# Editing a minibinder against a Brevundimonas phasin

The target was a phasin family protein from Brevundimonas.

Target sequence: MKKPVSDILQNAEANLRTGQEMAEASAFVVQKRLEKLAGAAVDPIRADHAEIGRMGSEKVEAFTASAGAASHAAFEMGEACTDIARRTTEQLQANLDALSRETNEAKRLALQTEQVAQFWGQAMVDGMALWSQGLSAQAKIMAPLHARVTENAKRLKD

Starting binder sequence: SEELFKKFYDFLIKILKEIERLIEEAEKRGEEGKEEKKKLEFFEDFTEFLLFNVVLLYLQYKQIKSFENFFKENAGNPENIPLFIFFM

Structure prediction before any mutation:
């Protein structure tokens, strides 16, 4: 229980740091690119046409990669939820069948108690798996945007 | 709100500490406390799971607030968001 929880929390914290880095780098890049665009309006001959040209092509590449990651993540999450629902339904059917076969009232109560505990134990495991998968997807969706904007910020600092 | 998150987090921590105390007492009773300990350990796992979800929800809330504040500070209003994204 404790080791998978710690790993998931670390991933959530890493995603938060990635998002913060994206925000900081984006603000800096936007500022610098607005300065270059304003300069191009005043002096088109001396304008930084390479940087202005990169503004369009980068968006196509980075957003396409991010959209692809998002589509893949949505499909994987749908499969995970479907698998959990199927397994849970099958287990509930098996649980009801086992209860229907037990005629001793004390034994039936004990069986139901164990079935309830097992159900919630599995639900907690499945919930952690969904969190882990969702955080991995979040990281993969952010990665192409984070890489692009941090590279731009680094290039534009000089 | 962060105040509601903190109150709920603190409440669950208090519950968890009481469960751990009760488990320790059940252990001192040996075989007589064995079934009670088993039930308390399940309740402890459930309480830890609630704490886990609360902490994760808080971290996601912080992520959302970080992006919300970023767009407010840099775009000024929602109509400028597409333009801001283009300049990124």

All structures and binding effects described here were computed, not observed in an experiment.

## Trial 1: Leu57Ala

Introducing Leu57Ala brought a decline in predicted binding, so the start remained the working design. Leu57, in the binder's second helix, had rested against target Trp131, and the variant could not be placed reliably. Alanine was probably too short to reach that ring.

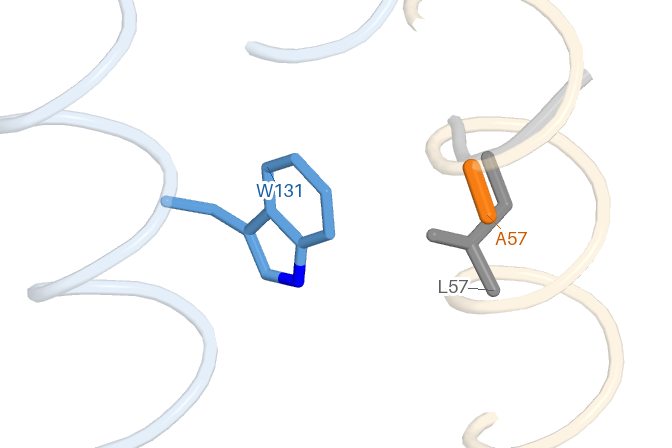
Leu57Ala beside target Trp131, with the old side chain in gray, the new in orange and the target in blue. These views use one predicted model apiece and draw its polar contacts as dashes; the text goes by what most predictions agree on, which may be fewer bonds.

## Trial 2: Phe49Glu

With Phe49Glu, the binder was predicted to grip the target far worse, and the edit was dropped. This second-helix phenylalanine had lain against target Met124. No dependable complex emerged, plausibly because a charged carboxylate is costly to bury against a nonpolar surface.

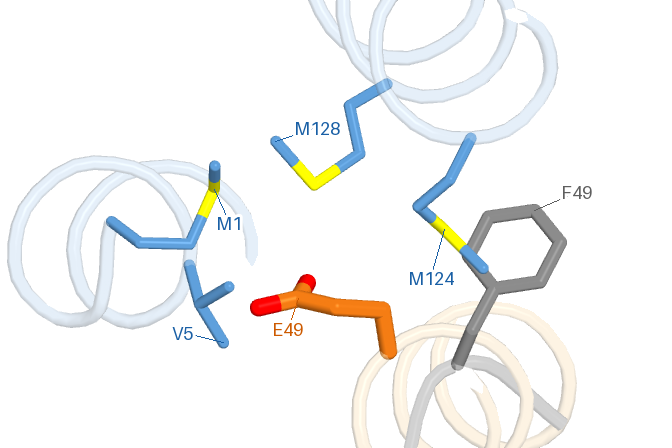
Phe49Glu with target Met1, Val5, Met124 and Met128.

## Trial 3: Phe49Met+Leu59Val+Ser66His

The binder received Phe49Met+Leu59Val+Ser66His. The predicted outcome was a large decline in binding, and none was kept. Binder Phe49 had contacted target Met124, while Leu59 only grazed target Leu9, Ala12 and Glu13, and Ser66 grazed target Gln20. Losing the aromatic ring may have mattered, but the new pose was uncertain and no edit was isolated.

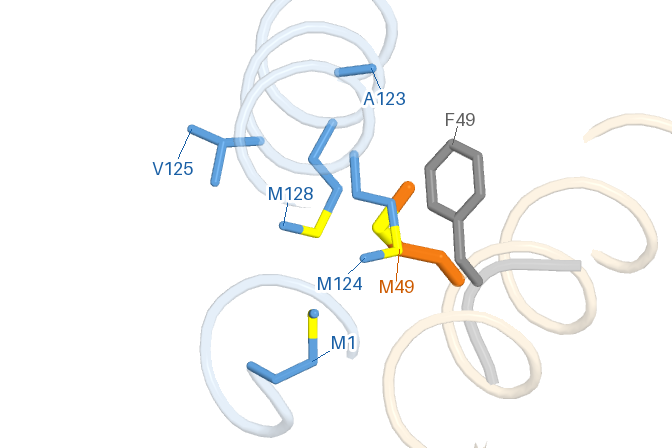
Phe49Met, overlaid on the working design's pose, near target Met1, Met124 and Met128.

## Trial 4: Phe42Leu+Gln60Phe+Asn74Val

Given Phe42Leu+Gln60Phe+Asn74Val, the binder was expected to bind worse, so the working design stood. Binder Phe42 had covered target Ala117 and Trp120, Asn74 had brushed target Ala27, and Gln60 had leaned on target Trp131 while hydrogen-bonding to target Gln138. Phenylalanine cannot make that bond, which is one possible cause, though no trustworthy pose was available to check.

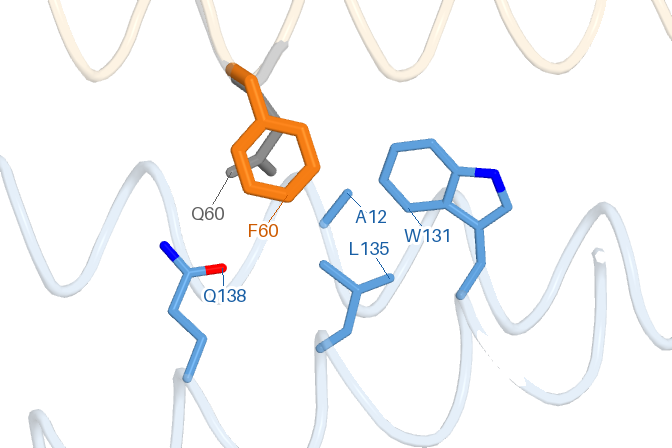
Gln60Phe with target Ala12, Trp131, Leu135 and Gln138.

## Trial 5: Phe42Ile+Leu57Met+Ser66Arg

Phe42Ile+Leu57Met+Ser66Arg greatly weakened predicted affinity and was discarded. It reshaped side chains that had met target Ala117, Trp120 and Trp131, and added a charge near target Gln20. Without a reliable model of the complex, the cause stayed unresolved.

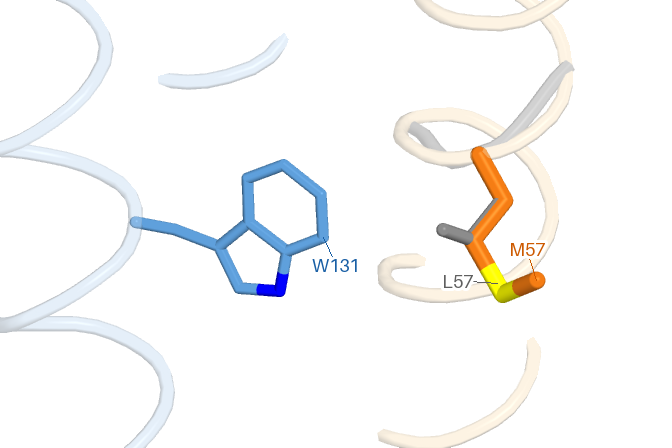
Leu57Met, overlaid on the working design's pose, beside target Trp131.

## Trial 6: Lys14Glu

Introducing Lys14Glu produced no real shift in predicted binding, and it was not retained. Neither side chain at this first-helix position made lasting contact with the target, which probably explains why even a charge reversal mattered little.

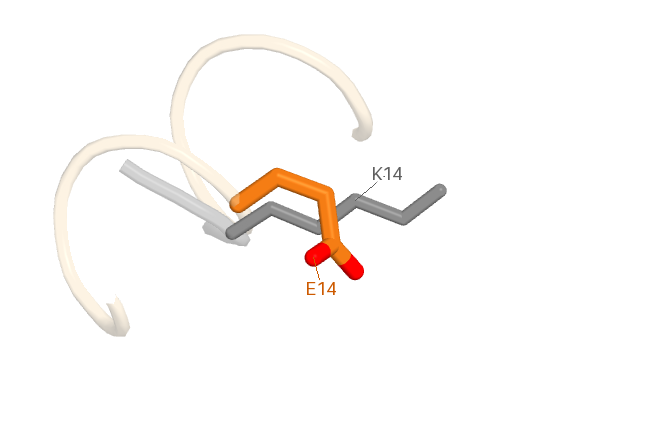
Lys14Glu, with no target residue close enough to draw.

## Trial 7: Phe52Leu

With Phe52Leu, the binder was predicted to grip the target better, and this became the working design. The second-helix phenylalanine had touched target Val5, Ile8, Met128 and Trp131; leucine touched target Val5, Leu9 and Met128. Nearby, binder Phe46 now reached target Met124, and binder Phe49 reached target Gly127 and Met128. A smaller hydrophobic residue may have let its neighbours settle closer.

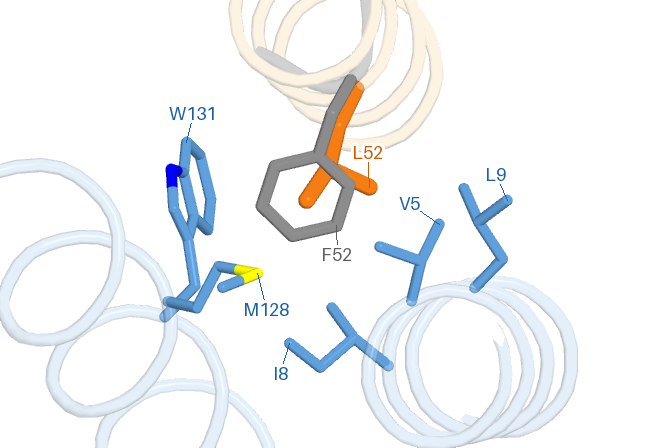
Phe52Leu among target Val5, Ile8, Leu9, Met128 and Trp131.

## Trial 8: Gln60Ser+Gln63Arg+Phe70Glu

The edits were Gln60Ser+Gln63Arg+Phe70Glu. The outcome was a steep decline in predicted binding, and all were dropped. Binder Gln60 had hydrogen-bonded to target Gln138, and binder Gln63 to the backbone of target Asn15. Binder Phe70 had covered target Ala23, Ser26 and Ala27. The variant found no convincing pose; broken hydrogen bonds or a charge on that largely nonpolar patch could each have contributed.

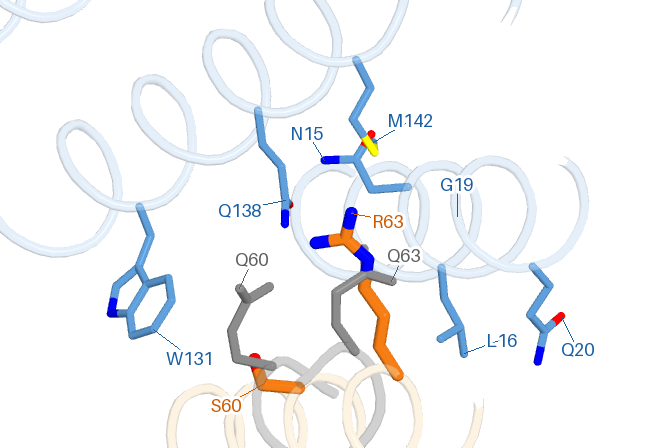
Gln63Arg and Gln60Ser near target Asn15, Leu16, Trp131 and Gln138.

## Trial 9: Ser66Ile

Given Ser66Ile, the binder was expected to bind better, and the edit joined the working design. This second-helix serine had scarcely reached target Gln20, whereas isoleucine sat against both Gln20 and target Leu16. Its branched hydrocarbon probably filled unused space. Histidine and arginine had appeared here only alongside other edits, so their own effects were unknown.

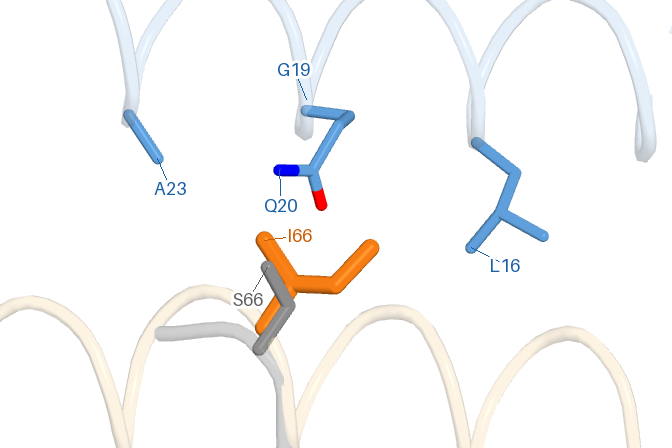
Ser66Ile with target Leu16, Gly19, Gln20 and Ala23.

## Trial 10: Gln60His+Phe70Ile+Phe87Leu

Gln60His+Phe70Ile+Phe87Leu left predicted affinity about as it was and was not adopted. Binder His60 preserved the contact with target Trp131 and the hydrogen bond to target Gln138. Binder Ile70 kept only target Ala23, while Leu87 lost some packing but gained a backbone hydrogen bond to target Arg33. Gains and losses, here and at neighbouring positions, may have cancelled.

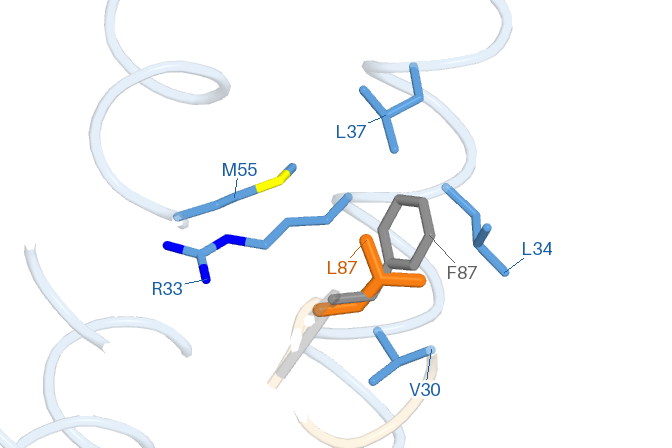
Phe87Leu with target Val30, Arg33, Leu34, Leu37 and Met55.

## Trial 11: Leu51Ile+Phe84Val+Phe87Leu

Introducing Leu51Ile+Phe84Val+Phe87Leu improved predicted binding, and all three entered the working design. In the binder's third helix, Leu87 kept phenylalanine's contacts with target Val30, Arg33, Leu34, Leu37 and Met55, and added a backbone hydrogen bond to Arg33. Binder position 51 had no persistent contact before or after.

Binder Val84 only skimmed target Val30, which Phe84 had pressed against, and binder Met88 lost its contact there. Meanwhile, binder Phe67 gained target Met22, and binder Asn74 gained target Ala27. Smaller side chains may have let this end of the binder reseat, but no single edit could be credited.

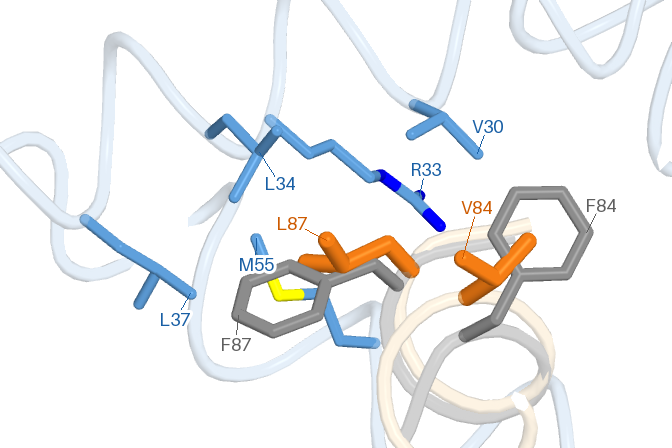
Phe87Leu and Phe84Val with target Val30, Arg33, Leu34, Leu37 and Met55.

## Trial 12: Asn53Val+Lys62Leu+Ile85Asp

The binder received Asn53Val+Lys62Leu+Ile85Asp. The result was a large decline in predicted binding, and the set was rejected. Binder Asn53 had hydrogen-bonded to target Trp131, Lys62 had lain along target Leu16, and Ile85 had met target Phe63. Valine's side chain cannot hydrogen-bond, and aspartate suits a nonpolar ring poorly. Either might explain why no credible pose emerged.

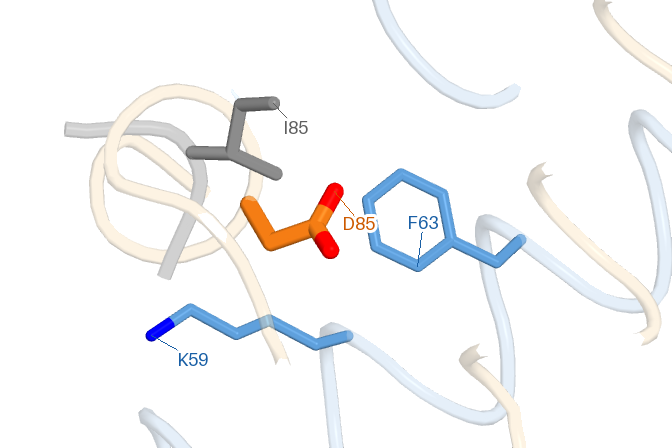
Ile85Asp beside target Lys59 and Phe63.

## Trial 13: Asp45Val

With Asp45Val, the predicted grip stayed about the same, and the working design was unchanged. This second-helix valine settled onto target Met124, which aspartate had only brushed. However, binder Leu52 lost target Met128, perhaps offsetting the gain.

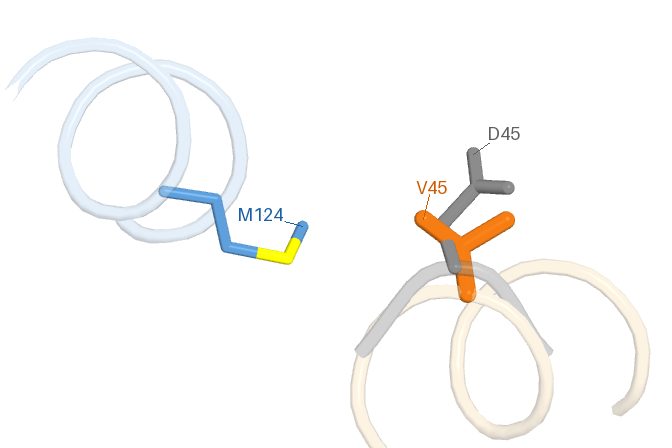
Asp45Val beside target Met124.

## Trial 14: Asn74Trp

Given Asn74Trp, the binder was expected to bind much as before, so the edit was left out. Asparagine, late in the second helix, had touched target Ala27; tryptophan also reached target Val30 and Gln31. Binder Phe70 lost target Ala23, suggesting that the bulky ring traded one contact for others.

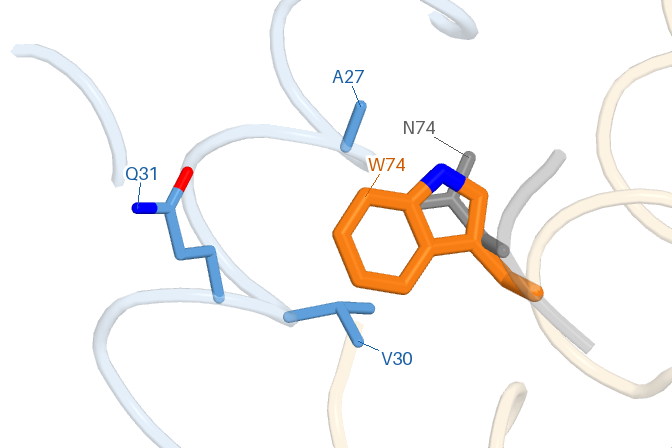
Asn74Trp with target Ala27, Val30 and Gln31.

## Trial 15: Phe42Met+Phe67Ile+Leu83Trp

Phe42Met+Phe67Ile+Leu83Trp left predicted affinity roughly unchanged and was not kept. Binder Met42 held target Ala117 but gave up target Trp120 and Met124. Binder Ile67 lost target Gly19 and Met22, and position 83 still had no stable contact. Binder Leu59 gained target Ala12, but the contacts did not fully explain why the losses were tolerated.

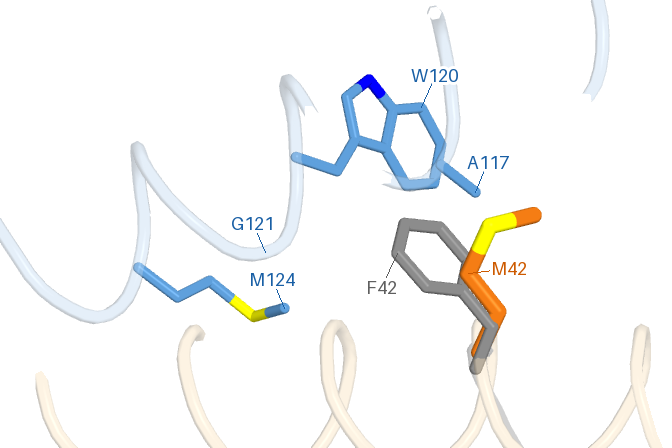
Phe42Met with target Ala117, Trp120, Gly121 and Met124.

## Trial 16: Phe86Tyr

Introducing Phe86Tyr gave no appreciable shift in predicted binding, and phenylalanine stayed. At this third-helix position, both residues rested on target Met55 and made a backbone hydrogen bond to target Lys59. The added hydroxyl apparently contributed little.

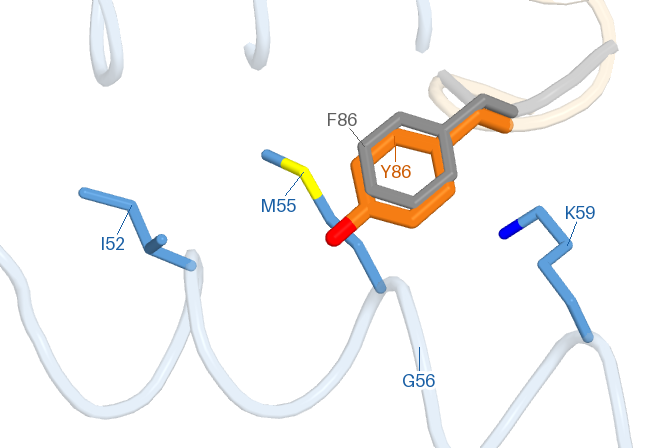
Phe86Tyr with target Ile52, Met55, Gly56 and Lys59.

## The final design

The best design carried Leu51Ile+Phe52Leu+Ser66Ile+Phe84Val+Phe87Leu. It was predicted to bind far better than the start, with a confidently modelled interface.

Final binder sequence: SEELFKKFYDFLIKILKEIERLIEEAEKRGEEGKEEKKKLEFFEDFTEFLILNVVLLYLQYKQIKIFENFFKENAGNPENIPLVIFLM

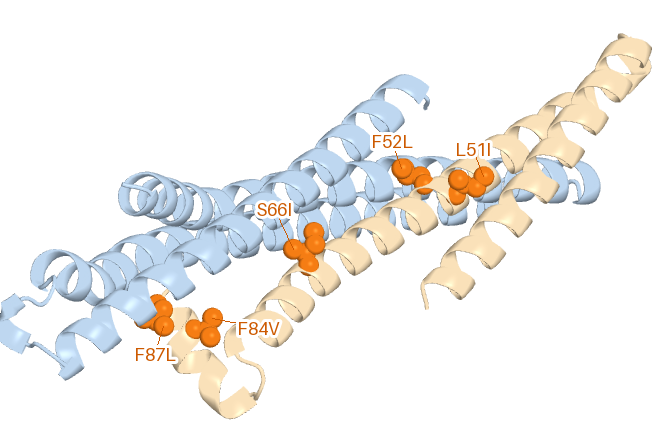
The final complex, with the target in pale blue, the binder in pale orange and side chains that differ from the start as orange spheres.

## What this target wants from a binder

The predictions favored a long, mostly hydrophobic face on the binder's second helix. Binder Phe49, Leu52, Val55, Leu56 and Leu57 covered the target patch around Leu9, Met124, Met128 and Trp131. Fit seemed to matter more than bulk: leucine beat phenylalanine at binder position 52, while isoleucine beat serine at 66.

The favored face also kept hydrogen-bonding side chains at binder positions 53, 60 and 63, paired respectively with target Trp131, Gln138 and the Asn15 backbone. On the third helix, it kept nonpolar residues: Ile85 against target Phe63, an aromatic ring at 86 against target Met55, and Leu87, adopted together with Val84 and Ile51, against target Val30, Leu34 and Leu37.

The predictions argued against glutamate at binder position 49 and alanine at 57. Less certainly, because the edits came in groups, they disfavored charges at 70 and 85 and removal of the hydrogen-bonding side chains. Extra contacts at 45 or 74 brought no predicted benefit.